# Side-chain substitutions in a minibinder against a Polynucleobacter cupin

The edge of a β-sheet poses a mixed chemical problem: its backbone offers hydrogen bonds to a well-aligned partner strand, but that partner must also accommodate the charged and nonpolar side chains on either face. Here the edge belonged to a cupin from Polynucleobacter, and the partner was a 66-residue minibinder.

Target sequence: MNTTQFIELLQQEGYPDPVEVRQTPNGSLGEHTHPFTVKALVIDGSIDITIQGNRKTYSIGDVFQLEFEEPHSESYGATGVIYLASRNH

Starting binder: NVTEDDVELAFKTAKELAEEMKSRGIKIRRIFIYVGREGDEIFIVLKLIYEEDGEIKIRVIEFVHV

Co-folded model of the target and the binder:
Amino acid sequence: MNTTQFIELLQQEGYPDPVEVRQTPNGSLGEHTHPFTVKALVIDGSIDITIQGNRKTYSIGDVFQLEFEEPHSESYGATGVIYLASRNH
Amino acid sequence: NVTEDDVELAFKTAKELAEEMKSRGIKIRRIFIYVGREGDEIFIVLKLIYEEDGEIKIRVIEFVHV
Repeated sequence: MNTTQFIELLQQEGYPDPVEVRQTPNGSLGEHTHPFTVKALVIDGSIDITIQGNRKTYSIGDVFQLEFEEPHSESYGATGVIYLASRNH
Repeated sequence: NVTEDDVELAFKTAKELAEEMKSRGIKIRRIFIYVGREGDEIFIVLKLIYEEDGEIKIRVIEFVHV
């Protein structure tokens, strides 16, 4: 999915316009939750998201979603990650 | 959950983007690096205000965990 398609998807689903987010090479954060849903498009590098022991890698053009208060952990690729994220409260 | 790595990445990103934008003839008006908040989470925000093709534009980058 490209950026234009992602923005159209967010608008159709009632999500706010996304924000560019960056994280460090090889960085990580242990399991946590947040009181909002997230939809995000990876535009550079990669991010691994682990939910209930199931680890999935998202790379350029991939979209990932986190549900309201969904426990997850994350780690970033060797070049870090850049993604466009929308938070829906 | 602001780390020293988040701060270092924010400053590095600001420098790289400023150099890249200047090389493309983009006039940077202001650069802000500050602490943002989303609910209970705190994070670093980089905000660039710039002029491109006679228009004022804003670019925001967050250094935050999902």

In the starting model, the binder's third strand paired with target E20 and R22, its first helix lay against target R22 to T24, and its C-terminus sat among largely nonpolar target residues. Structures and outcomes were computed rather than measured, with each substitution judged by how a prediction model scored the interface. Every round began from the best design so far, termed the parent sequence.

## Round 1: R59->P

R59->P was predicted to weaken binding greatly. In the third strand, binder R59 had formed a salt bridge with target E20 while lying near the like-charged target R22. The variant could not be placed reliably on the target. Proline lacks both the charge and a backbone NH, so it may have distorted the strand as well as removing the ion pair.

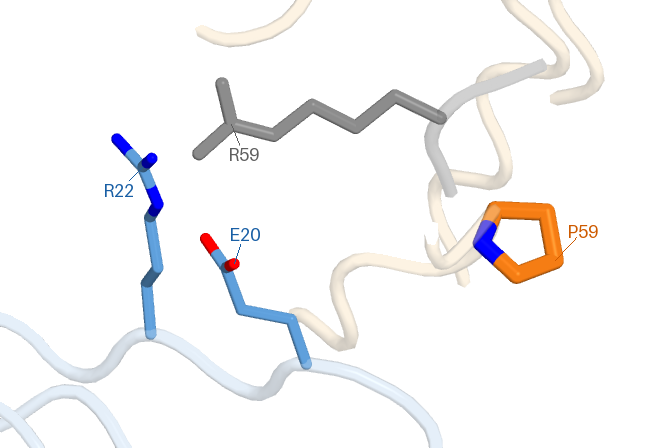
R59->P near target E20 and R22, with the old side chain in gray, the new one in orange and target residues in blue. Each close-up shows one of several predicted models, with close polar atoms joined by dashes; the text follows the consensus of the predictions, so the two can differ.

## Round 2: L9->I

With L9->I, the modelled interaction became much weaker. Binder L9 had reached from the first helix to target R22, Q23 and T24, and no dependable arrangement emerged for its isomer. Isoleucine is similarly hydrophobic but branches nearer the backbone, suggesting that shape mattered here.

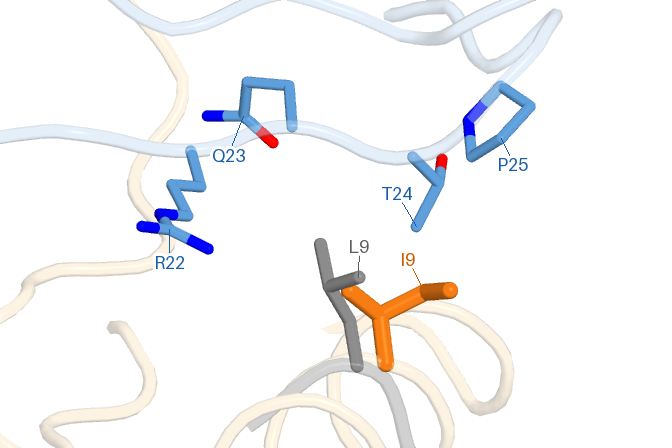
L9->I beside target R22, Q23, T24 and P25.

## Round 3: I61->L

I61->L was far inferior by the score. Binder I61, in the third strand, had rested against target E20 and R22, whereas the variant's placement was uncertain. β-branched residues favor extended backbones, so leucine may have supported the strand less well or fitted poorly against these long side chains.

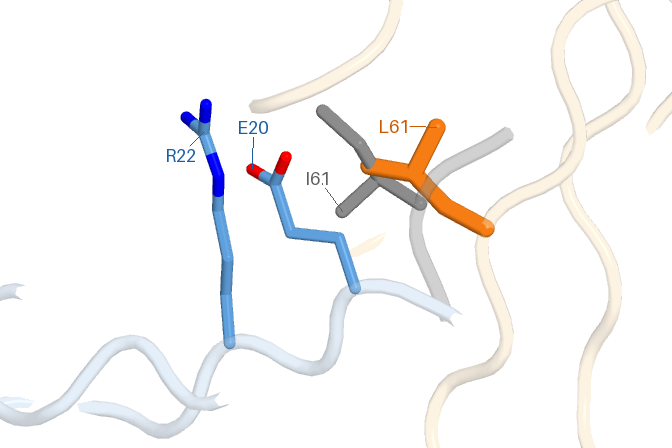
I61->L with target E20 and R22.

## Round 4: F63->D

Predicted binding was much weaker after F63->D. The ring of binder F63 had lain against target R22, and the variant yielded no trustworthy complex. Although aspartate could in principle pair with arginine, a short carboxylate probably could not replace the broad aromatic surface, and it is also a poor strand former.

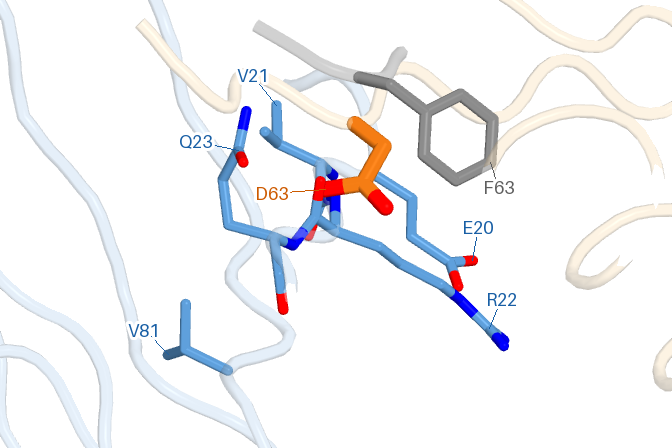
F63->D laid onto the earlier design's pose, with target E20 to Q23 and V81.

## Round 5: E62->G

E62->G sharply weakened the modelled interaction. Binder E62 had made backbone hydrogen bonds with target E20 and R22, touched target V19 and formed a salt bridge with target R87. The variant's position was unresolved. Glycine can still donate and accept backbone bonds, so its flexibility and the missing side chain were the likelier causes.

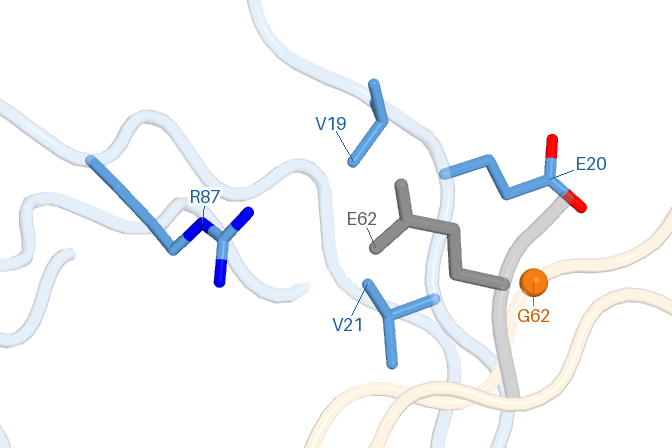
E62->G among target V19, E20, V21 and R87.

## Round 6: V64->R

V64->R was predicted to strengthen binding greatly and was carried forward. This third-strand position kept its backbone hydrogen bond to target Q23 but exchanged packing against target V21 for contact with target R87. Binder D5 also came to rest on target T24, and binder H65 switched its hydrogen bond from target Y76 to H32. Arginines can stack their flat guanidinium groups despite sharing a charge; such a contact, or the neighboring adjustments, may have outweighed the repulsion.

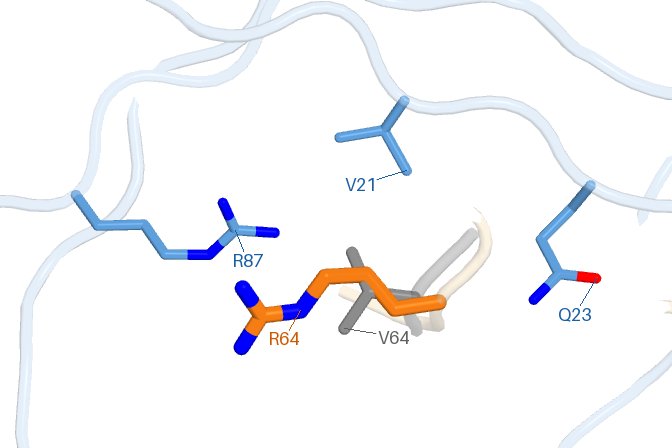
V64->R near target V21, Q23 and R87.

## Round 7: D40->R

D40->R left predicted binding far weaker than that of the new parent sequence. Binder D40 lay in a loop with no persistent target contact, yet the variant could not be positioned with confidence. The contacts did not explain the cost of this charge reversal.

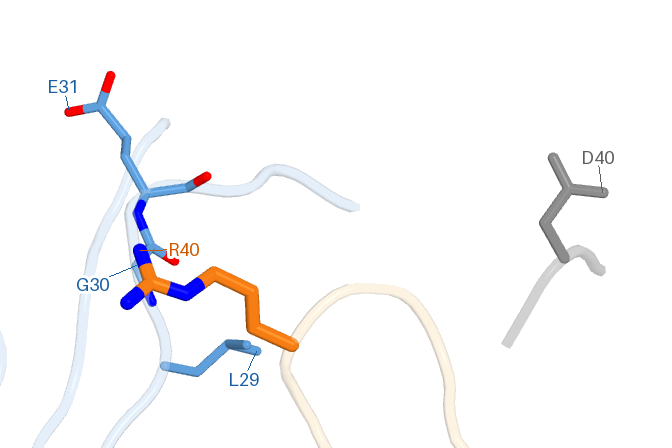
D40->R superimposed on the earlier design's pose, with target L29, G30 and E31.

## Round 8: R64->F

R64->F was inferior by the score. The phenylalanine touched target V21, F36 and R87 and made backbone hydrogen bonds to target Q23 and Y83, while binder E38 gained contacts that included a salt bridge to target R87. However, binder H65 lost its hydrogen bond to target H32, and binder V66 lost packing against target E74 and a backbone bond to target Y83. Richer local packing apparently failed to compensate for a disturbed C-terminus.

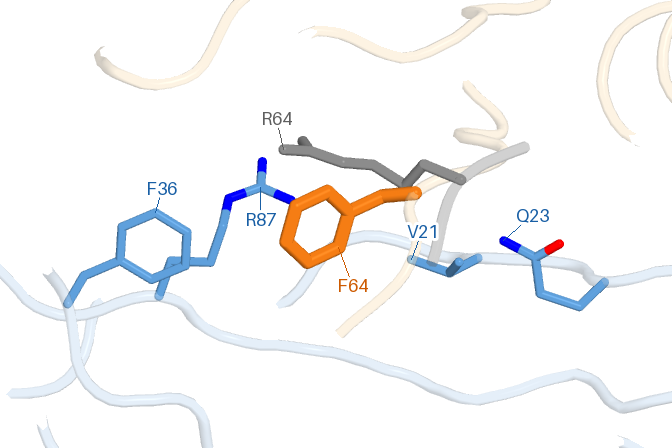
R64->F with target V21, Q23, F36 and R87.

## Round 9: V66->T

The modelled interaction became far weaker with V66->T. The binder's terminal valine had nestled against target V38, F64, L66, E74 and Y83, with backbone hydrogen bonds to target H32, H72, E74 and Y83. The variant had no reliable placement. Threonine replaces a methyl group with a hydroxyl, which was probably costly to bury in these mostly nonpolar surroundings.

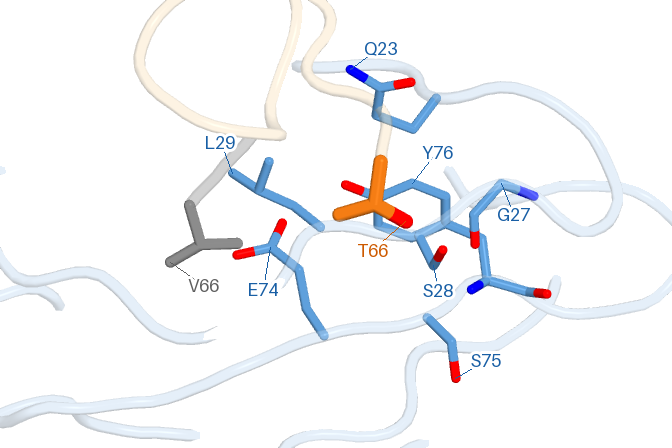
V66->T overlaid on the earlier design's pose, with target residues including Q23, L29, E74 and Y76.

## Round 10: H65->V

H65->V was predicted to weaken binding severely. At the end of the third strand, binder H65 had touched target L29 and hydrogen-bonded to target H32. Valine, for which the complex was uncertain, has neither the reach nor the polar nitrogens of imidazole, and either loss could have mattered.

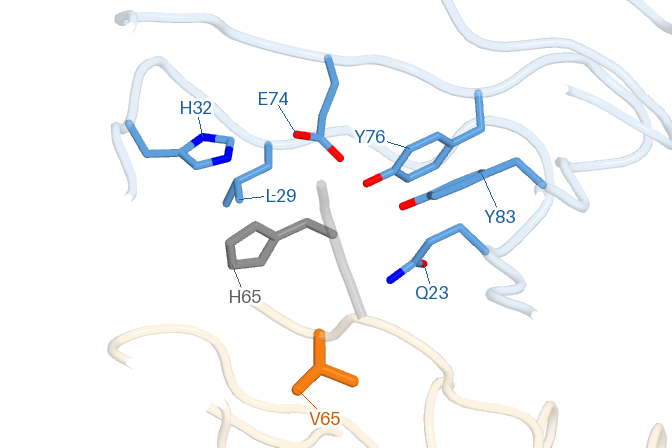
H65->V laid onto the earlier design's pose, with target residues including L29, H32 and Y76.

## Round 11: D5->S

D5->S left predicted binding essentially unchanged and was not retained. In the first helix, binder D5 had leaned on target T24, which the shorter serine only grazed. That contact seemed to contribute little.

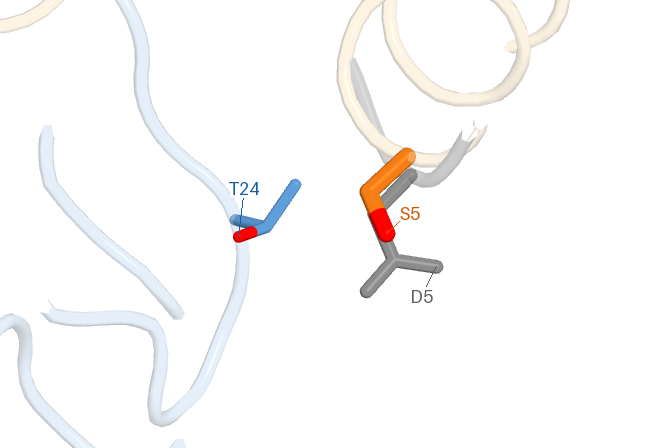
D5->S beside target T24.

## Round 12: L9->H

Predicted binding fell steeply with L9->H. Histidine kept the helix's contact with target T24 but not those that leucine had made with target R22 and Q23, and binder D5 also parted from target T24. Together with round 2, this suggested a surface that matched leucine better than a polar ring or a β-branched chain.

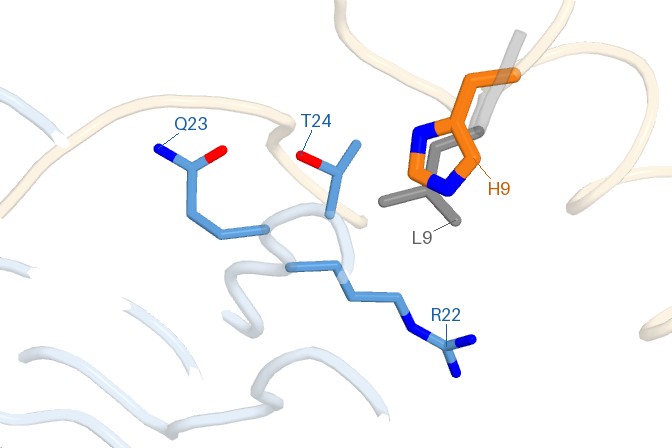
L9->H against target R22, Q23 and T24.

## Round 13: F63->E

F63->E made the modelled interaction much weaker. It removed the binder ring that had covered target R22, and no well-defined complex resulted. Glutamate reaches farther than the aspartate of round 4, so the shared outcome suggested that opposite charge was no substitute for packing.

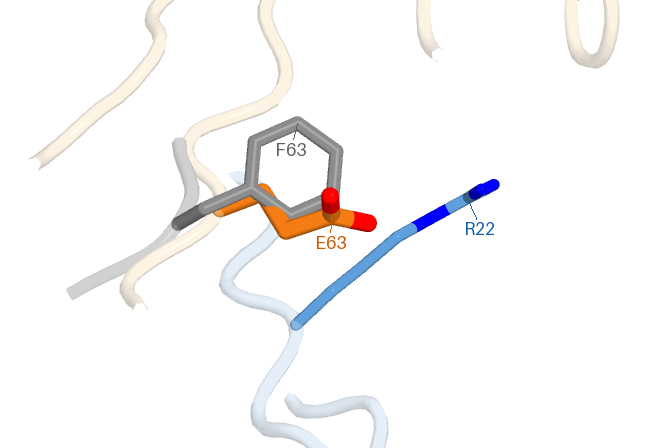
F63->E next to target R22.

## Round 14: R64->K

R64->K was predicted to weaken binding. Lysine preserved the backbone hydrogen bond to target Q23 and the contact with like-charged target R87, but binder H65 lost its hydrogen bond to target H32, as in round 8. Positive charge alone therefore seemed insufficient, pointing to the shape or bonding pattern of the guanidinium group.

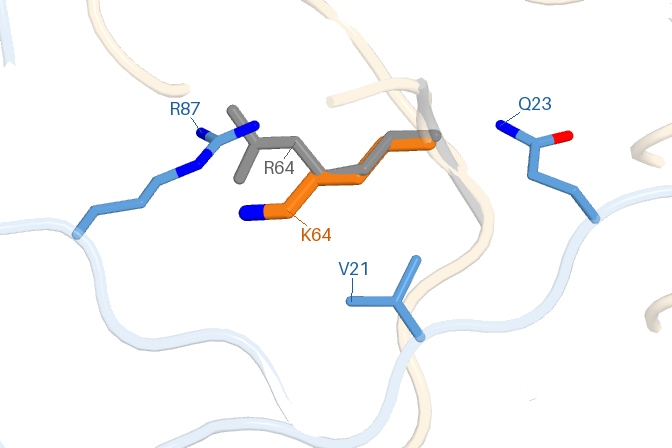
R64->K with target V21, Q23 and R87.

## Round 15: E4->L

E4->L was superior by the score and entered the parent sequence. Neither residue at this first-helix position touched the target consistently, so the contacts offered no explanation. An indirect effect on the helix or on the binder's net charge was possible but unproven.

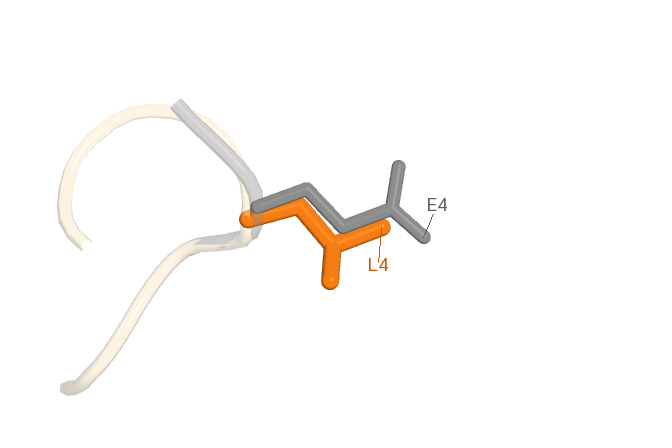
E4->L, with no target residue close enough to be drawn.

## Round 16: R64->V

R64->V, a return to the starting residue, greatly weakened predicted binding. Valine again touched target V21 instead of R87 and kept the backbone bond to target Q23. Binder E38 gained a salt bridge with target R87 and binder H65 a hydrogen bond to target Y76, but binder D5 and D6 lost their contacts with target T24 and Q23, respectively. This largely mirrored round 6 and suggested that arginine helped to seat the binder as a whole.

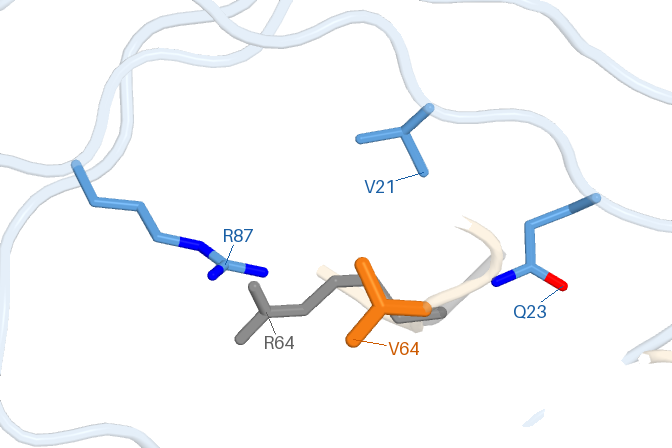
R64->V near target V21, Q23 and R87.

## Round 17: I56->V

After I56->V, the modelled interaction was about the same, and the parent sequence was kept. Binder position 56, early in the third strand, made no lasting target contact with either residue. Removing one carbon while preserving β-branching probably disturbed little.

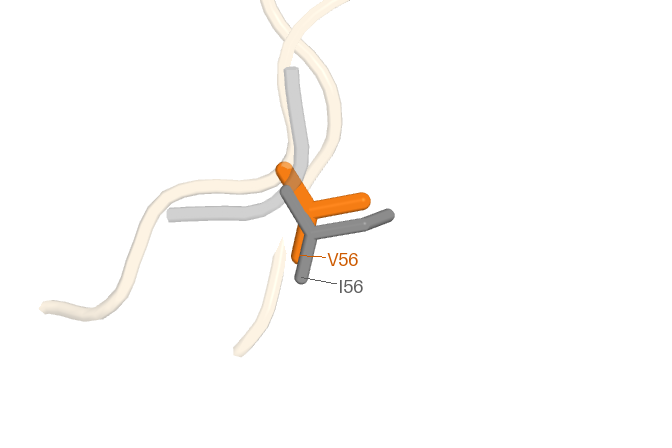
I56->V, with no target residue near enough to be shown.

## The resulting design and the target's preferences

The best design carried V64->R and E4->L, and its predicted binding was far stronger than that of the starting binder.

Final binder: NVTLDDVELAFKTAKELAEEMKSRGIKIRRIFIYVGREGDEIFIVLKLIYEEDGEIKIRVIEFRHV

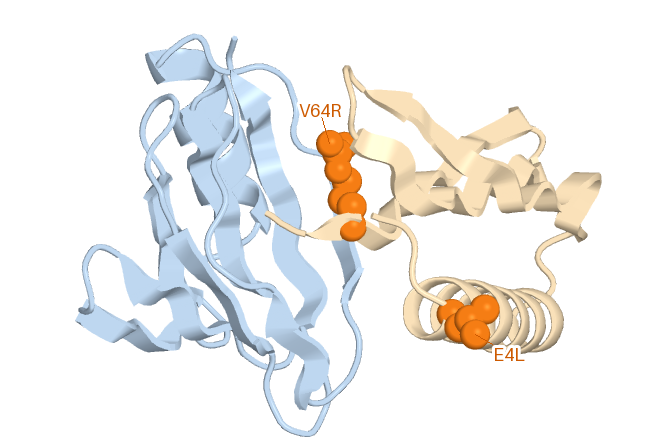
The whole final complex, with the target in pale blue, the binder in pale orange and the side chains from E4->L and V64->R as orange spheres.

The predictions favored a binder whose third strand paired with the target's sheet edge and matched the side chains along it. Binder R59 and E62 supplied charges opposite to target E20 and R87, while β-branched I61 and aromatic F63 of the binder covered target R22, joined from the helix by L9. Arginine was the best residue tried at binder position 64, despite the nearby target R87. At the binder's C-terminus, the models preferred histidine at 65, against target L29 and H32, and nonpolar valine at 66, against target F64, L66 and Y83. Leucine was favored over glutamate at binder position 4 for unclear reasons, and binder positions 5 and 56 tolerated smaller residues.

The predictions argued against proline at binder position 59, glycine at 62, acids at 63, histidine at 9, valine at 64 or 65, and charge reversal at 40. Even the conservative L9->I, I61->L and V66->T carried large predicted costs, suggesting that this site asked for a close match in both shape and polarity.